The target is protoporphyrinogen oxidase from Gammaproteobacteria.

Target sequence: MKTLILFSTRDGQTREIASYLASELKELGIQTDVANVHRIEEPQWENYDRVVIGASIRYGHYHSAFQEFVKKHATRLNSMPSAFYSVNLVARKPEKRTPQTNSYARKFLMNSQWRPDRCAVIAGALALPTLSLV

Starting antibody Fv, with its heavy chain (HC) and light chain (LC) each numbered sequentially: VH: QVQLVQSGAEVKKPGASVKVSCKASGYTFTIYEINWMRQAPGQGLEWMGWIEPVFRSTKYADKFQGRVTFTLDTSISTAYMELSRLRSDDTAVYYCARDGPEDEYLAYWGQGTLVTVSS VL: DVVMTQSPLSLPVTLGQPASISCRSSQSLLDFDGITELHWYLQKPGQSPQLLIYKVSNRFSGVPDRFSGSGSGTDFTLKISRVEAEDVGVYYCMQYLDDTATFGQGTKLEIK

Computed backbone of the complex, before any changes:
Amino acid sequence: MKTLILFSTRDGQTREIASYLASELKELGIQTDVANVHRIEEPQWENYDRVVIGASIRYGHYHSAFQEFVKKHATRLNSMPSAFYSVNLVARKPEKRTPQTNSYARKFLMNSQWRPDRCAVIAGALALPTLSLV
Amino acid sequence: QVQLVQSGAEVKKPGASVKVSCKASGYTFTIYEINWMRQAPGQGLEWMGWIEPVFRSTKYADKFQGRVTFTLDTSISTAYMELSRLRSDDTAVYYCARDGPEDEYLAYWGQGTLVTVSS
Amino acid sequence: DVVMTQSPLSLPVTLGQPASISCRSSQSLLDFDGITELHWYLQKPGQSPQLLIYKVSNRFSGVPDRFSGSGSGTDFTLKISRVEAEDVGVYYCMQYLDDTATFGQGTKLEIK
């Protein structure tokens, strides 16, 4: 059983969360690879049983390379167990941790062809202990 | 602390190949790319390309395409740059570097490896 | 290929005086997401390059606040508000748009 964790980051927090997830899965006996989605063209999908994808959002937008990756690979992502976590950089202020901040992840997924089995929204530097395992 | 330690200086003849190593420590090797640069004596910096360690994806600057190969040994956290068919104008200090957390800015550099190509 | 052009290439400066280095790119460095991939390095004599400023205006850890970066599009500037002896070396701008990088030619800063 091997899990692929892909990340798209603007300030490194999404990479840190990916590393945390990898260490938690390793403690459960699950092998993982963690890779920067911006630097790959085609994963070797056949080597993995499931995929977790994390992306940071800034100014209402995910990185354009991440959006293109999801667009290119939506059919493959939908054919396997998958999860998405969104890291909201503006959620550092308490008043910005409202249901409104969840709308960016929802809007992105609604406009994409990808339908992950699980989705989570994580406030920036705050939420590592509260992150649900896939 | 992130640290990149490169192999020692080399002297080569024209037409030979050279392989420079870059051993990384202080971070999880497989989650960051390694970039390679060079600097000829008295000249500016020149980017050669990068390698991504999980899928071995590479990008080579056009000038070096066909002569340079990047490889890795993840078991010892080491990246390699091999340059073939050496010419005297390949005499340079070769550097490896890793991105910062936000990518695309080379935050951590090796000490450099002098490669001298002379007959 | 994106060409980076620095000026001046040689910059003699009196201690304690300001210095300014210009960097111009052959095309806009603003990416699709509104991030500008322009960075500044200092290479002191006999050393590896060290990062000063990333993404136009962000000082890297440990860089004194007398260093500042500015600019947009194709025109960028590194400023040193008051030059100190330790600032001697060669300054490079670098672009890293579209997963490829190019350096400027370098600006050699010397104390006169």

All structures and binding effects described here are computed predictions; none has been measured.

What happens when HC F55E puts a carboxylate in place of an aromatic ring in CDR-H2?

Result: The mutant is predicted to bind far worse. HC F55 rests against a largely hydrophobic patch formed by target L4, A35, I40, P43, Q44 and Y48. With glutamate, the complex cannot be modelled reliably, plausibly because burying a charge there is costly. The starting sequence remains the working design.

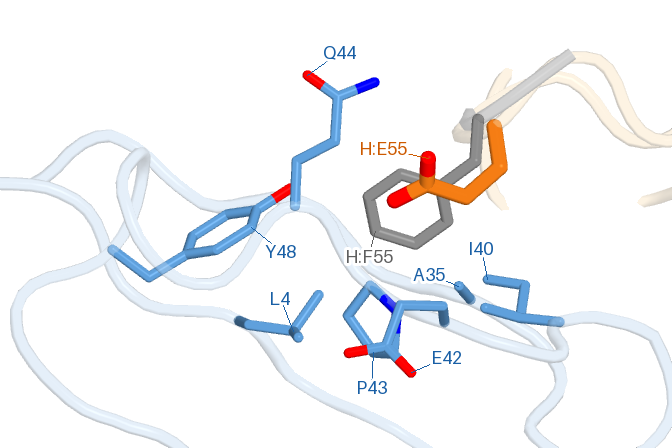
HC F55E is shown near target L4, A35, I40, P43 and Y48, with the old side chain gray, the new one orange and target residues blue. These views use one predicted model apiece and draw its polar contacts as dashes; the text counts only contacts that most of the models share.

How does HC Y32D, from tyrosine to aspartate in CDR-H1, fare?

Result: It ranks far worse and is dropped. HC Y32 lies against target R15, whereas the mutant has no dependable binding geometry. Aspartate can pair with arginine, but it probably cannot replace the broad surface of a ring.

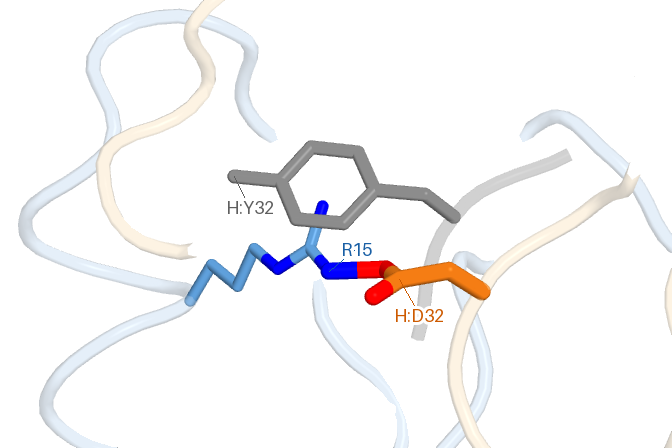
HC Y32D is shown with target R15.

What does HC P101I do by exchanging a CDR-H3 proline for isoleucine?

Result: The predicted effect is strongly negative, so proline stays. The backbone of HC P101 hydrogen-bonds to target R15. The mutant's placement is too uncertain to interpret, but proline's rigidity may hold the loop in the shape this bond needs.

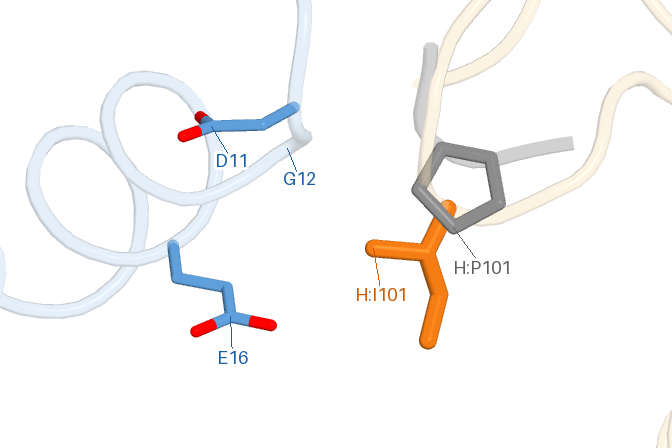
HC P101I is shown with target D11, G12 and E16.

What follows when LC D99T removes a negative charge from CDR-L3?

Result: The substitution is expected to enhance affinity and enters the working design. LC D99 forms a salt bridge with target R39, while threonine only grazes target H38 and R39. Those contacts alone do not explain the gain. Since HC E33, D99 and E104 already pair with that arginine, a neutral residue may ease crowding among like charges.

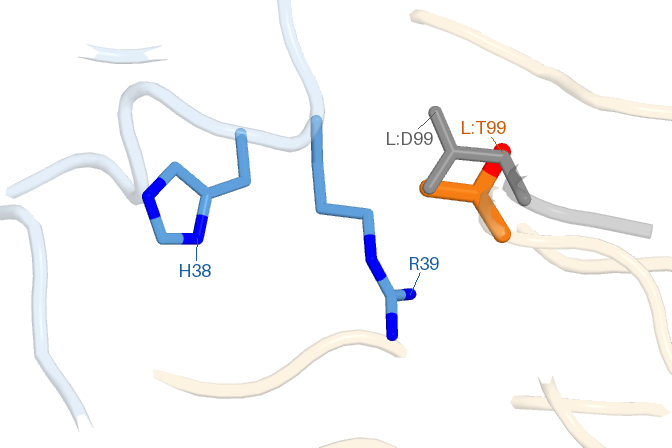
LC D99T is shown with target H38 and R39.

Where does HC Y105D, which adds an acid to CDR-H3, rank?

Result: It ranks worse than the working design and is set aside. Neither residue touches the target consistently, yet contacts shift elsewhere. HC D103 takes over from HC E102 against target R10 and D11, and LC K55 gains a hydrogen bond to the target R10 backbone, but HC D99 loses its salt bridge to target R39. The tyrosine may support the loop's shape.

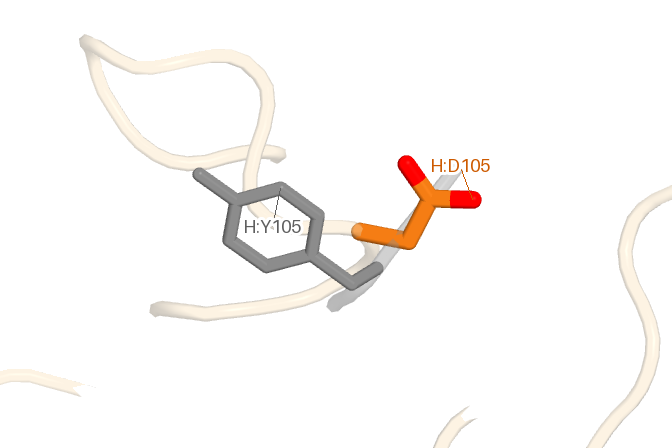
HC Y105D is shown with no target residue close enough to draw.

What comes of adding a hydroxyl in CDR-L1 through LC F32Y?

Result: Predicted binding is about the same, and phenylalanine is retained. LC F32 touches target S64, whereas tyrosine meets target R10, H61, Y62 and H63 and hydrogen-bonds to the H63 backbone. The cost of taking polar groups out of water may offset these new contacts.

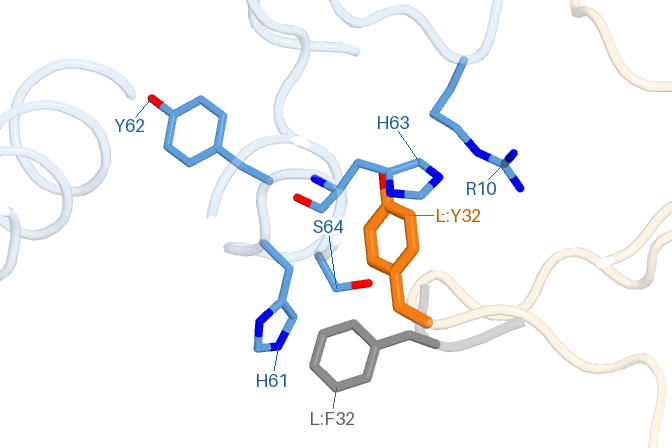
LC F32Y is shown with target R10, H61, Y62, H63 and S64.

What if HC E102G removes a CDR-H3 side chain altogether?

Result: This mutant is predicted to bind better and becomes the working design. Glutamate presses against target R10 and D11, while glycine only skims target T9 through G12. Meanwhile, LC I35 settles against target R10 and LC K55 hydrogen-bonds to that residue's backbone. Removing bulk and charge beside target D11 may allow a closer fit.

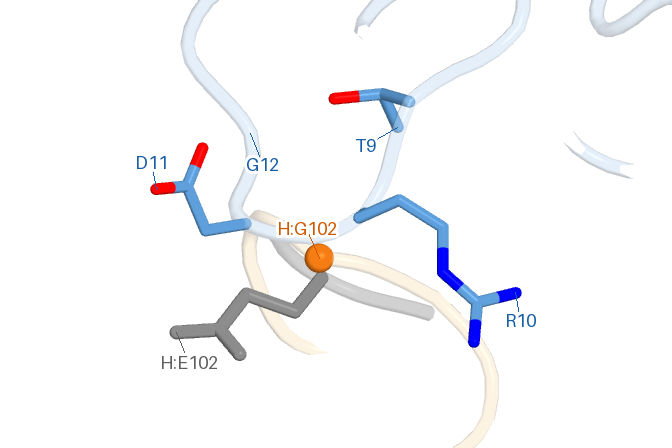
HC E102G is shown with target T9, R10, D11 and G12.

How does the same position respond to an aromatic ring, in HC G102Y?

Result: The substitution is expected to reduce affinity sharply, so glycine stays. Glycine's light touch gives way to tyrosine resting on target D11, and new salt bridges join HC E33 to target R15 and HC E104 to target R10. However, HC I31, V54 and D103 lose their respective contacts with target V34, A35 and N36. The ring may lever the heavy chain away from that strand.

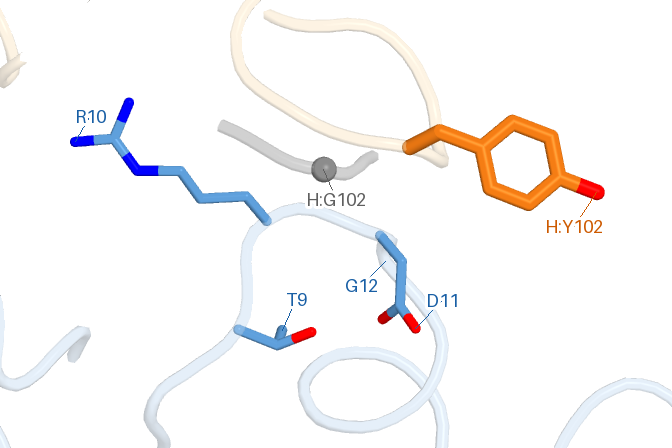
HC G102Y is shown with target T9, R10, D11 and G12.

And how does it respond to proline, in HC G102P?

Result: The predicted effect is negative, and glycine is again kept. Proline likewise only brushes target R10, D11 and G12. LC Y96 gains a hydrogen bond to target R39, but HC D103 loses its bond to target N36. Taken together, the variants suggest that HC position 102 benefits from minimal bulk and a flexible backbone.

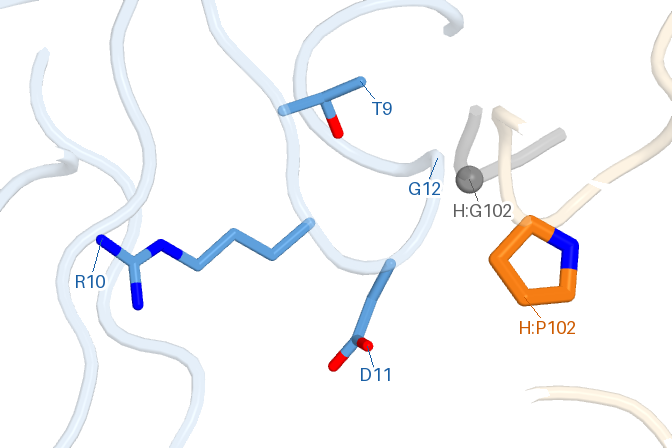
HC G102P is shown with target T9, R10, D11 and G12.

What happens when LC D33P replaces a CDR-L1 aspartate with proline?

Result: The mutant ranks far better and is the new working design. Aspartate's salt bridge to target R10 disappears, while proline nestles against target Y59 and H61 and makes a backbone hydrogen bond to target R58. HC E104 now contacts target R10 and forms a salt bridge with it, and LC D31 hydrogen-bonds to target H63. Proline's nonpolar ring suits aromatic neighbours and may also fix the loop in a favorable shape.

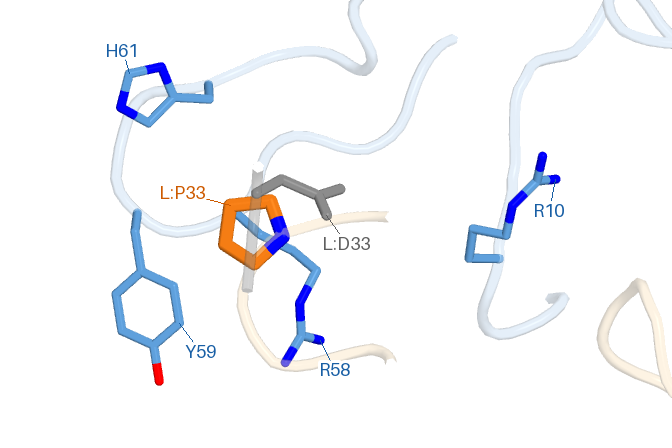
LC D33P is shown with target R10, R58, Y59 and H61.

What is the effect of LC Y96D, from tyrosine to aspartate in CDR-L3?

Result: It is predicted to bind worse and is not carried forward. In the working design, LC Y96 hydrogen-bonds to target R39, but aspartate makes no lasting contact. HC D103 gains contact with target D11 yet loses its bond to target N36. Also lost are the HC P101 bond to target R15 and the packing of HC E104 against target R10, suggesting that the change disturbs CDR-H3.

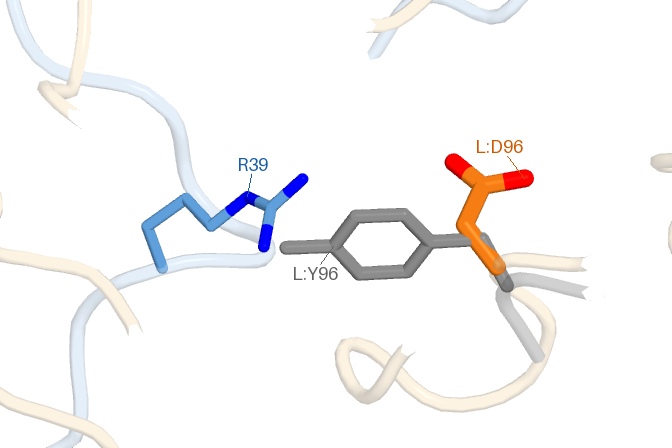
LC Y96D is shown with target R39.

Back in CDR-H2, how does the shorter acid of HC F55D perform?

Result: A large reduction in affinity is expected, and phenylalanine remains. As with glutamate, no trustworthy bound arrangement emerges once the ring leaves the patch around target A35, I40 and Y48. Both outcomes point to a need for nonpolar surface here, although only acids are tried as replacements.

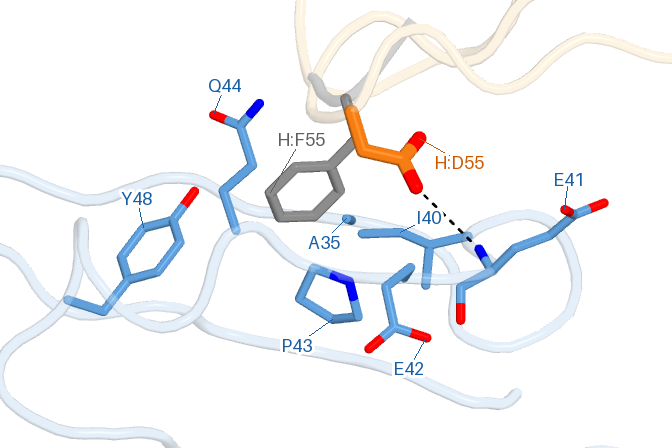
HC F55D is shown with target A35, I40, E41, E42, P43, Q44 and Y48.

What if HC Y32F removes just the hydroxyl from the CDR-H1 tyrosine?

Result: The predicted effect is roughly neutral, so the working design keeps tyrosine. Either ring lies against target R15. Set beside HC Y32D, this suggests that the ring matters and the hydroxyl is dispensable.

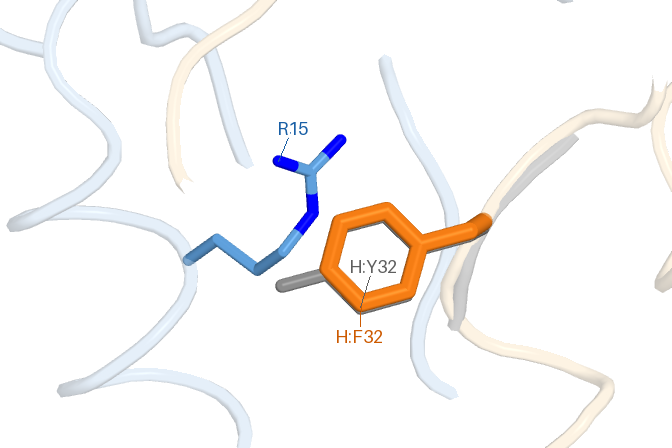
HC Y32F is shown with target R15.

How does the same exchange play out in CDR-L3, as LC Y96F?

Result: It ranks about level with the working design, which stays unchanged. The hydrogen bond to target R39 gives way to a glancing contact, and LC T99 no longer rests on that arginine. Since phenylalanine is tolerated and aspartate ranks worse, the ring probably contributes more than the hydrogen bond.

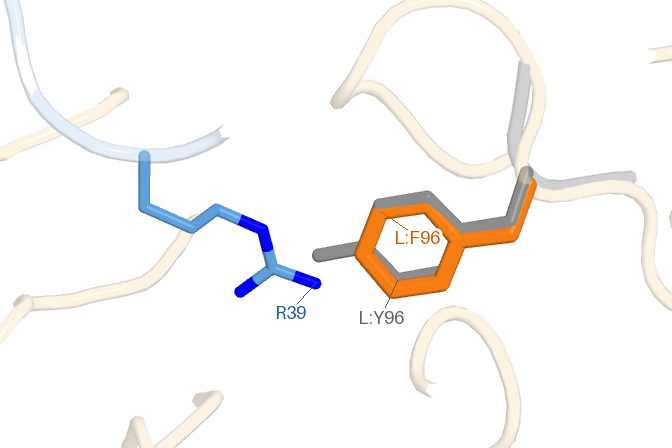
LC Y96F is shown with target R39.

The best design overall combines HC E102G, LC D33P and LC D99T. It ranks far better than the start, and its interface is predicted with confidence.

Final sequence: VH: QVQLVQSGAEVKKPGASVKVSCKASGYTFTIYEINWMRQAPGQGLEWMGWIEPVFRSTKYADKFQGRVTFTLDTSISTAYMELSRLRSDDTAVYYCARDGPGDEYLAYWGQGTLVTVSS VL: DVVMTQSPLSLPVTLGQPASISCRSSQSLLDFPGITELHWYLQKPGQSPQLLIYKVSNRFSGVPDRFSGSGSGTDFTLKISRVEAEDVGVYYCMQYLDTTATFGQGTKLEIK

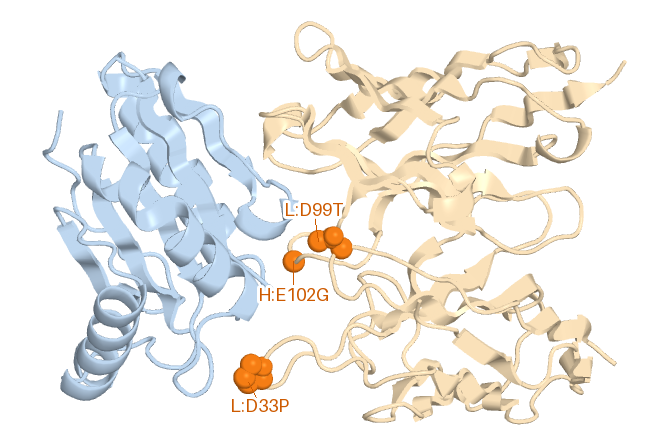
The final complex is shown with the target pale blue, the binder pale orange and the side chains that differ from the start as orange spheres.

What, then, does this target want from a binder? The predictions favor a hydrophobic ring at HC 55 over the patch around target I40, an aromatic residue at HC 32 against target R15, and proline at HC 101, whose backbone bonds to that arginine. They also favor glycine at HC 102, proline at LC 33 beside target R58, Y59 and H61, an aromatic ring at LC 96, and neutral threonine over aspartate at LC 99. Phenylalanine and tyrosine rank alike at LC 32, though they are compared only before LC D33P.

In the final model, target R10, R15 and R39 are engaged by a network of acids: HC D99, D103 and E104, and LC D31 and E37. Even so, the predictions argue against trading aromatic residues for more acids, including at HC 105, and against bulk or rigidity at HC 102. On this arginine-rich surface, they favor well-seated rings and well-shaped loops over extra negative charge.